# Nanobody variants against a DUF3145 family protein from Gordonia

Target, a Gordonia DUF3145 family protein: MGDRTPLQLQIVACPTAQAAAVLEIIDAYNLVLDADGDGDHGVLRLGEKYVDAEARCGSAEEVASRLHEAAPDASWECWEDPKYEWLGNLYQFTPELGLFTAECDGEGQPRFTASEVRQFTNMAAAGQDVDLARALGELHAQFLAKKIEQAKTGDRDRIAVPAED

Starting nanobody, numbered sequentially along the chain: QVQLVESGGGLVQAGGSLRLSCAASGFTSSFLYIHWYRQAPGKEREWVAAINIGFGDTHYADSVKGRFTISRDNAKNTVYLQMNSLKPEDTAVYYCNVGRRILVPSENSYWGQGTQVTVSA

This is the structural model for those sequences.
């Protein structure tokens, strides 16, 4: 697969001890802040979108894997846009909820097949409201939004990484 | 090629325990869930538990929470379902399934052959 598509990463929460590893991944995948290009390279921005407009298709899974290995206590979402036959792929993780993944549109919104919708109808009929919310990605979306709000309200949406010795 | 092999089913008295195994290989992604489902005669297949192969998070249906434990042996690519405090209502054929989504089975034939669990009163 040689096609390229936009890749987006948003870090929602991260322990200070793991922030350097996250920044290394951001640099390795040429991710830059969406708003104004280069920011301070020693500062991890929470709730801000990092983007590579022309990443190799499949990079979202690679970034997600590296984040899990290097920063397992971070909360984040990462997706790549659909392009031609390549479907968009969304990955959302929190230590509290685990992994959610789905095919997605260019805005990172989950998409579901007719068969999956039928399964959701069965879960609703069985009264499995929490399981349904999880399967739809609603638990992850709500949890991530809450953590972003908490970080911005507390003025803790930036994590400075100490200089290496 | 994905391959799933269940084992460990049997006959047990109510209150007893069994451990099911799902040997799972052939994955091209570490972001997959291994699910356990069960199907009693004349009923729809129902979800029981899931574990993510790479991330390790576990999830349980309310009907088995506290009684069943799902786990993985990373070295053996095997997922276990430890079933304790078994009830006659747990009688079913148990299947493992691999899929990308929590609580949603794969549409393709990534099902195992199933293993019978029978719980006598």
């Amino acid at each position: 697969m040689g096609d390229r598509t936009p890749l987006q990463l948003q870090i929602v929460a991260c322990p200070t001890a793991q922030a350097a590893a996250v920044l290394e991944i951001i640099d390795a995948y040429n991710l830059v802040l969406d708003a104004d290009g280069d920011g301070d390279h020693g500062v991890l921005r929470l709730g801000e979108k990092y983007v590579d407009a022309e990443a190799r298709c499949g990079s979202a899974e690679e970034v997600a894997s590296r984040l899990h290995e290097a920063a397992p206590d971070a909360s984040w979402e990462c997706w790549e846009d659909p392009k031609y036959e390549w479907l968009g792929n969304l990955y959302q993780f929190t230590p509290e909820l685990g992994l959610f993944t789905a095919e997605c549109d260019g805005e990172g919104q989950p998409r579901f097949t007719a068969s999956e919708v039928r399964q959701f109808t069965n879960m609703a009929a069985a009264g499995q409201d929490v399981d349904l919310a999880r399967a739809l990605g609603e638990l992850h979306a709500q949890f991530l939004a809450k953590k972003i709000e908490q970080a911005k309200t507390g003025d803790r949406d930036r994590i400075a990484v100490p200089a290496e010795d | 090629q994905v391959q799933l092999v269940e084992s460990g089913g049997g006959l047990v008295q109510a209150g007893g325990s069994l451990r099911l195994s799902c040997a799972a290989s052939g994955f091209t992604s570490s972001f997959l869930y291994i699910h356990w489902y069960r199907q009693a005669p004349g009923k729809e297949r129902e979800w029981v538990a899931a574990i993510n192969i790479g991330f390790g998070d576990t999830h349980y249906a309310d009907s088995v929470k506290g009684r069943f434990t799902i786990s993985r042996d990373n070295a053996k690519n095997t997922v276990y379902l430890q079933m304790n405090s078994l009830k006659p209502e747990d009688t079913a054929v148990y299947y493992c399934n691999v899929g990308r989504r929590i609580l949603v089975p794969s549409e393709n034939s990534y099902w195992g052959q199933g293993t019978q669990v029978t719980v006598s009163a």

All structures and outcomes here came from computational prediction, and none was measured in an assay.

## The sheet around Leu99 and the helices near Arg134

The first variant, p.Tyr33Phe, changed a CDR1 tyrosine that hydrogen-bonded to the backbone of target Leu99. Predicted affinity rose, and this variant became the parent. Phe33 packed against Leu99 instead, suggesting that nonpolar contact with this strand was worth more than the hydroxyl's bond.

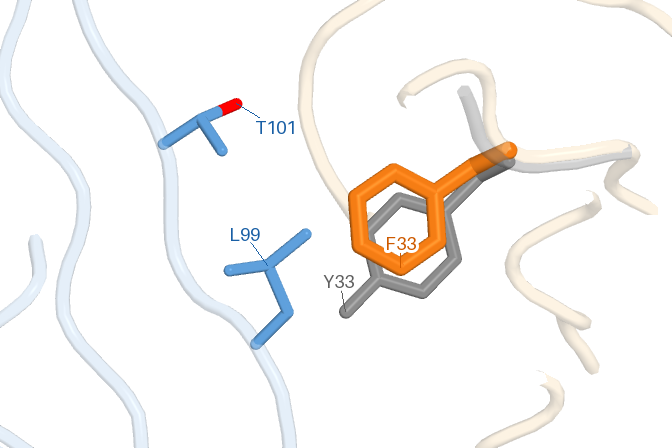
The p.Tyr33Phe change beside target Leu99 and Thr101, with the old side chain gray, the new one orange and target residues blue. In every panel, a dashed line is a polar contact in that particular model; the discussion ignores those that don't recur across predictions.

In CDR2, p.Phe55Tyr added a hydroxyl to a ring lying against target His68, Trp76, Phe93 and Leu99. Predicted affinity fell. Tyr55 bonded to the backbone of target Ala64 but lost Trp76 and Leu99, probably because satisfying the hydroxyl drew the ring out of this largely hydrophobic pocket.

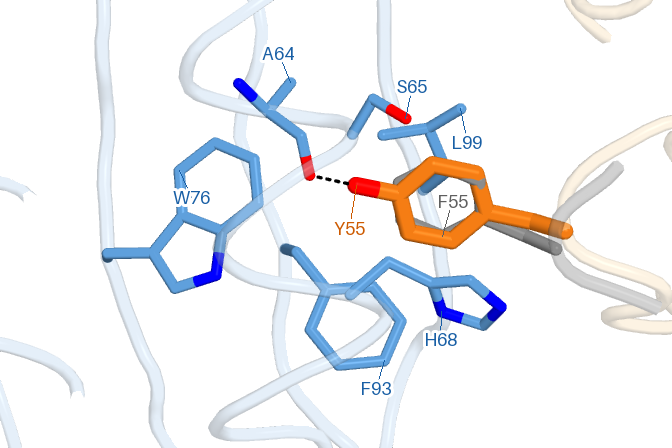
The p.Phe55Tyr change with target Ala64, His68, Trp76, Phe93 and Leu99.

Next, p.Leu103Ile altered a CDR3 residue resting on target Met123, Asp131, Arg134 and Ala135. The change raised predicted affinity and was kept. Ile103 touched the same helical residues while neighboring loop contacts rearranged. Its β-branch may have seated the loop better, although the contacts gave no clear explanation.

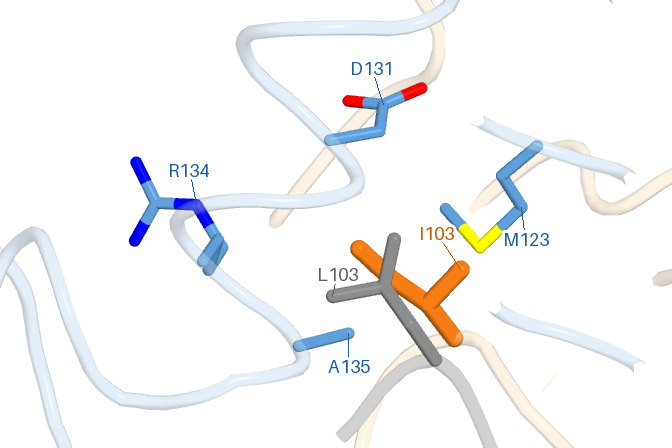
The p.Leu103Ile change against target Met123, Asp131, Arg134 and Ala135.

With p.Phe55Leu, an aliphatic side chain replaced the ring in the target's His68, Trp76, Phe93 and Leu99 pocket. Predicted affinity dropped. Leu55 held the other contacts but missed Trp76, so hydrophobicity without the ring's reach seemed insufficient.

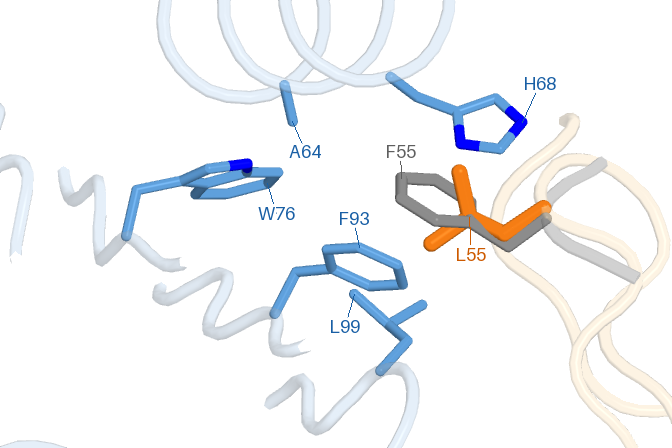
The p.Phe55Leu change among target His68, Trp76, Phe93 and Leu99.

## The patches at Ser115 and Glu61

The variant p.Ile34Met/p.Glu107Asp changed a CDR1 residue with no stable target contact and a CDR3 glutamate lying against target Thr113 and Ser115. Predicted affinity rose, and both changes passed into the parent. Met34 also stayed off the target, while Asp107 hydrogen-bonded to Thr113 and Ser115 despite the like charge of nearby target Glu116. The shorter acid may have met those hydroxyls better, but an indirect contribution from Met34 could not be excluded.

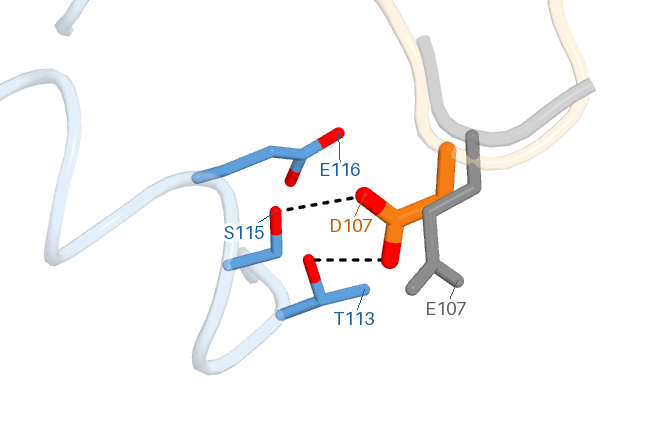
The p.Glu107Asp change near target Thr113, Ser115 and Glu116.

In CDR1, p.Phe31Asn replaced a ring that covered target Glu61, Ala64, Ser65 and Tyr91. This lowered predicted affinity. Asn31 gained a hydrogen bond to Glu61 but touched nothing else, apparently a poor exchange for broad packing across helix and strand.

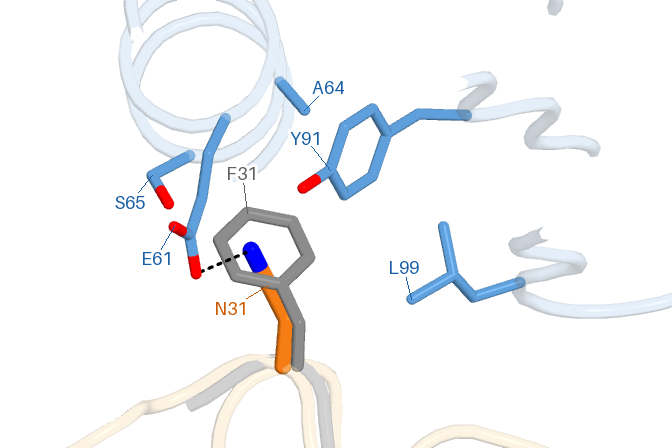
The p.Phe31Asn change with target Glu61, Ala64, Ser65 and Tyr91.

## CDR3 between Arg134 and Glu103

The change p.Ile102Leu moved the branch point of a side chain packed against target Arg134. Predicted affinity fell. Leu102 only grazed target Leu99 and Ala135, and the binder's Arg100 and Arg101 switched some hydrogen-bond partners. Isoleucine may have helped to set the loop's shape.

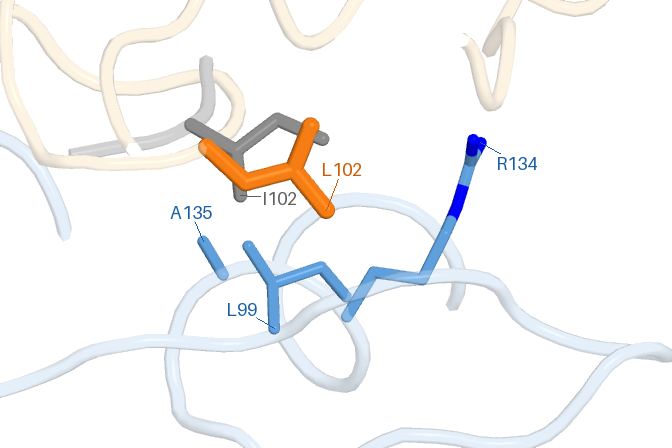
The p.Ile102Leu change near target Leu99, Arg134 and Ala135.

In p.Ile102Leu/p.Ser106Gly, the same change at the target Arg134 contact was joined by one at a serine that only brushed target Glu116. The pair also lowered predicted affinity. Gly106 remained peripheral, and this time Leu102 did pack on Arg134, so that contact alone evidently did not account for the preference for isoleucine.

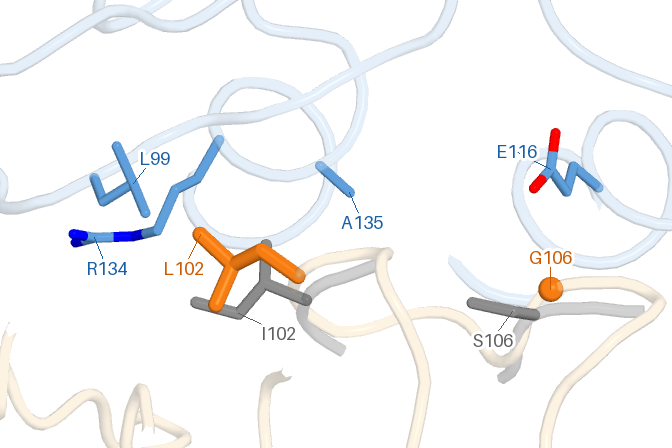
The p.Ile102Leu/p.Ser106Gly changes with target Glu116, Arg134 and Ala135.

The combination p.Phe31Asn/p.Ile102Leu replaced both the ring over the target's Glu61 and Tyr91 patch and the isoleucine on target Arg134. Predicted affinity declined, as it had with each change alone. Leu102 kept Arg134, but Asn31 made only glancing contacts, again pointing to a cost for losing the ring.

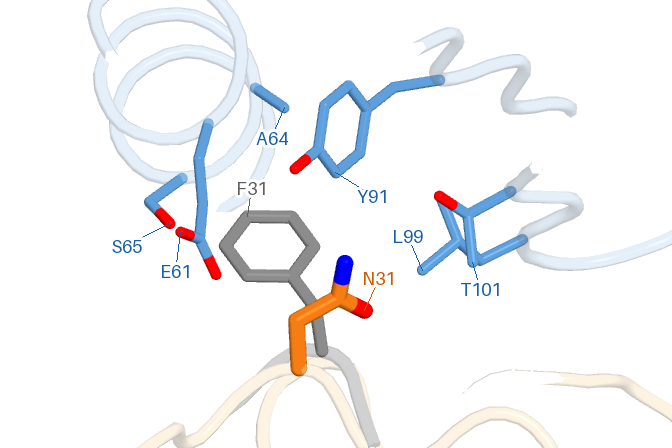
The p.Phe31Asn change near target Glu61, Tyr91, Leu99 and Thr101.

The variant p.Asp57Asn/p.Ile102Pro altered the same isoleucine and a CDR2 aspartate that lay on target Gly98 and bonded to the Leu99 backbone. Predicted affinity fell sharply. Asn57 preserved both interactions, whereas Pro102 moved from target Arg134 to Phe100, and the binder's Ile103 and Val104 lost target Met123 and Glu116, respectively. Proline plausibly distorted CDR3, though its effect was not separated from the lost charge at position 57.

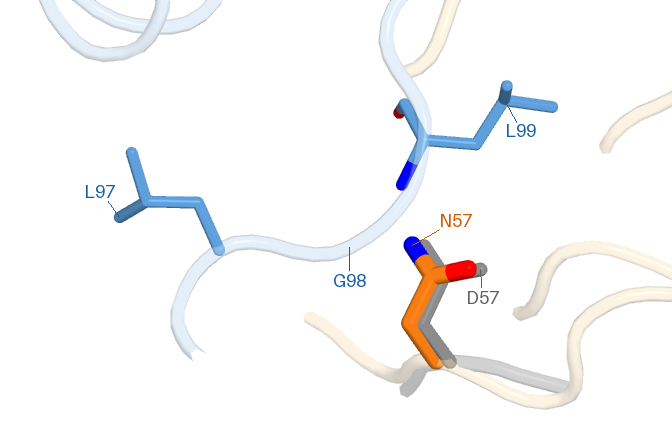
The p.Asp57Asn change beside target Leu97, Gly98 and Leu99.

Then p.Arg100Leu removed a CDR3 arginine that hydrogen-bonded to target Asn89, Thr101 and the Ala102 backbone and formed a salt bridge with Glu103. Down went predicted affinity. Leu100 scarcely reached Thr101, and with neither charge nor side-chain donors it was presumably ill suited to this polar stretch of sheet.

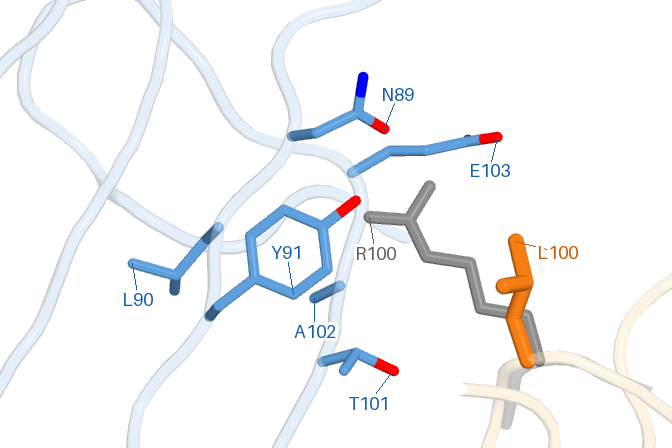
The p.Arg100Leu change with target Asn89, Thr101, Ala102 and Glu103.

In p.Arg101Lys/p.Asp107Arg, the outgoing arginine had formed salt bridges with target Glu103 and Glu116, packed on Ala102 and Phe112, and bonded to the Arg111 backbone. The aspartate had held target Thr113 and Ser115. Predicted affinity fell. Lys101 kept the salt bridges but lost Ala102, Arg111 and Phe112, and Arg107 found no lasting partner, even with Glu116 nearby. Either loss could have been responsible.

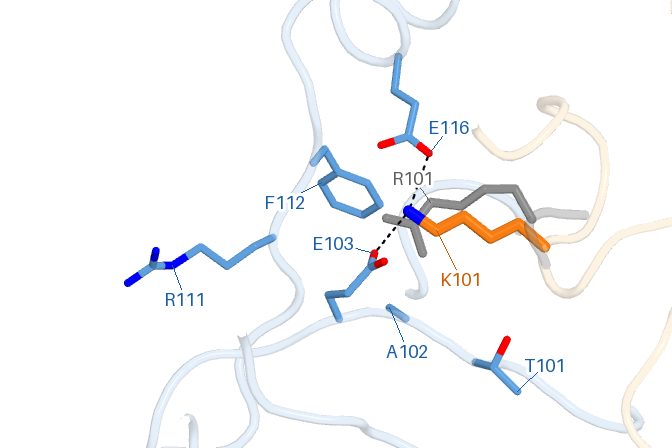
The p.Arg101Lys change among target Ala102, Glu103, Arg111, Phe112 and Glu116.

## CDR1 and CDR2 along the sheet

The change p.Phe55His put a smaller, polar ring where phenylalanine had contacted target His68, Trp76, Phe93 and Leu99. The fall in predicted affinity was large. His55 hydrogen-bonded to His68 but, like tyrosine and leucine, lost Trp76, and binder Asp57 lost its bond to Leu99. The pocket appeared to favor a full-sized nonpolar ring over an extra hydrogen bond.

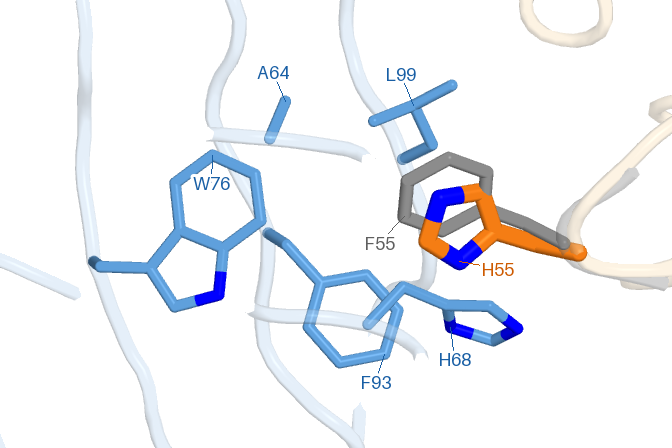
The p.Phe55His change with target His68, Trp76, Phe93 and Leu99.

At the CDR1 ring packed on target Leu99, the next change was p.Phe33Leu. Predicted affinity decreased. Leu33 made no persistent contact, probably because it was too short to reach the strand.

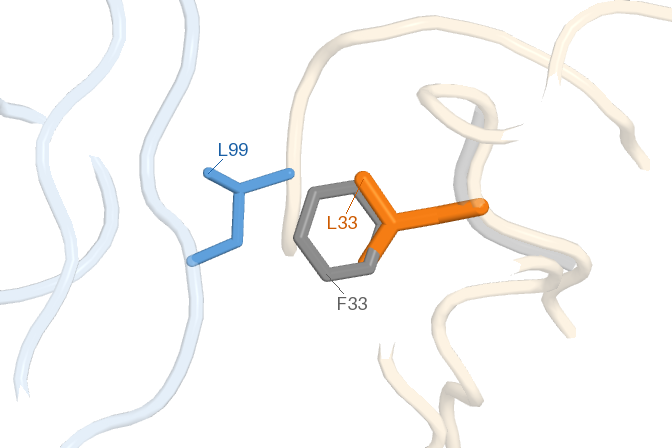
The p.Phe33Leu change opposite target Leu99.

The variant p.Phe31Arg/p.Asn52Phe replaced the ring on target Glu61, Ala64, Ser65 and Tyr91, along with a CDR2 asparagine in faint contact with target Leu99. Predicted affinity fell steeply, and the nanobody shifted on the target. Arg31 kept Tyr91 and reached target Thr101 and Glu103, while Phe52 packed on Leu99 and Thr101. Binder Phe55, however, lost target Trp76 and Phe93. The new contacts seemed to come at that pocket's expense, though neither change could be singled out.

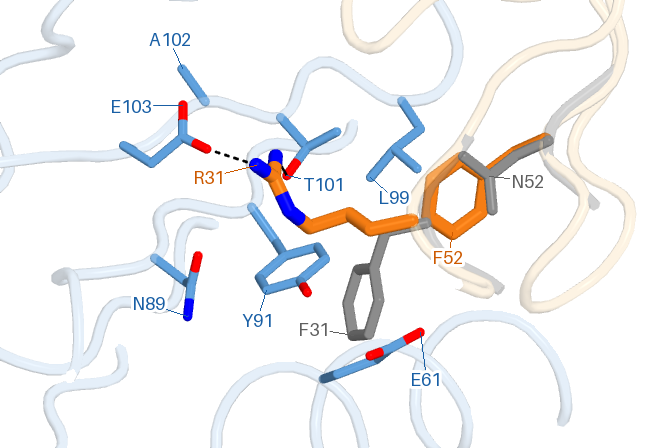
The p.Phe31Arg/p.Asn52Phe changes, with the old binder laid onto the new pose, near target Glu61, Tyr91, Leu99, Thr101 and Glu103.

With p.His59Glu, an acid replaced a CDR2 histidine that packed on target Arg134. Predicted affinity dropped markedly. Glu59 kept the packing and added a salt bridge to Arg134, so the contacts did not explain the result. The cost of desolvating a carboxylate was one possibility.

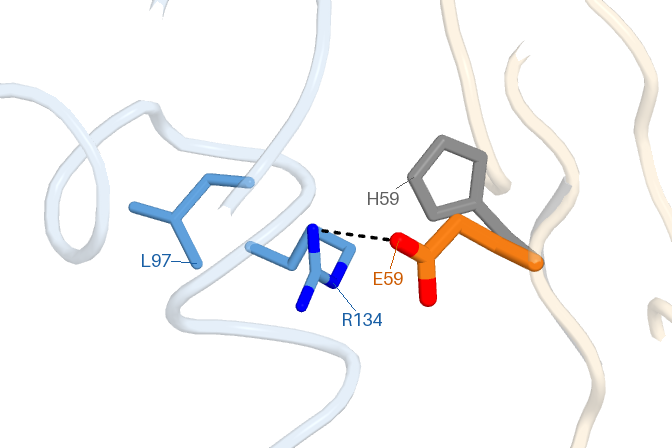
The p.His59Glu change with target Leu97 and Arg134.

A larger ring took the same histidine's place against target Arg134 in p.His59Tyr. This too reduced predicted affinity. Tyr59 retained Arg134 and bonded to the target's Leu99 backbone, but binder Asp57 lost its own bond there. Tyrosine may simply have displaced an existing partner, with the compact histidine fitting better than either replacement.

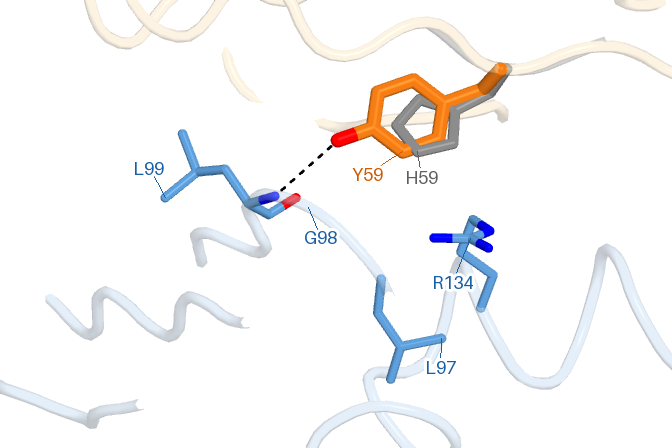
The p.His59Tyr change near target Leu97, Gly98, Leu99 and Arg134.

## The assembled interface

The best design carried p.Tyr33Phe/p.Ile34Met/p.Leu103Ile/p.Glu107Asp. Its predicted affinity was far above that of the starting nanobody, and its interface was modelled with confidence.

Final sequence: QVQLVESGGGLVQAGGSLRLSCAASGFTSSFLFMHWYRQAPGKEREWVAAINIGFGDTHYADSVKGRFTISRDNAKNTVYLQMNSLKPEDTAVYYCNVGRRIIVPSDNSYWGQGTQVTVSA

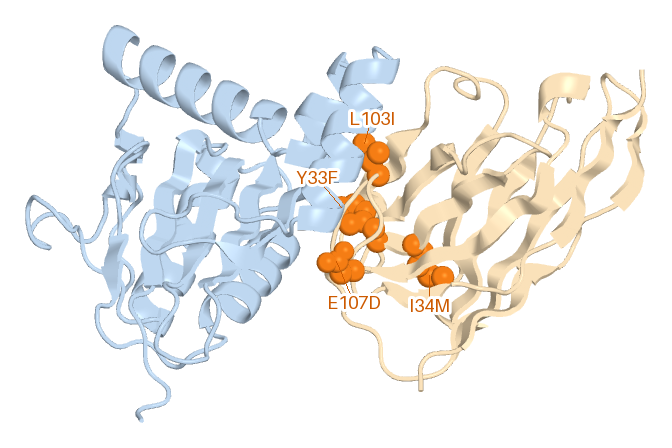
The whole final complex, with the target pale blue, the binder pale orange and side chains that differ from the start as orange spheres.

The predictions favored phenylalanine at three binder positions: 31 across the target's Glu61 and Tyr91 patch, 33 on Leu99, and 55 in the pocket containing Trp76. Alongside them, binder Asp57 bonded to the target's Leu99 backbone, and histidine was preferred at 59, against target Arg134.

In CDR3, the favored design placed the binder's Arg100 and Arg101 at the polar surface around target Glu103 and Glu116. Its β-branched Ile102, Ile103 and Val104 lay against the helices, and a short acid at 107 met target Thr113 and Ser115. The preferences at 101 and 107 rested on paired changes and were less certain.

The predictions argued against shrinking the phenylalanines or making them polar, putting a hydrophobic residue at 100, and replacing Ile102. An added hydrogen bond or salt bridge was no guarantee of higher predicted affinity, especially when it cost aromatic packing.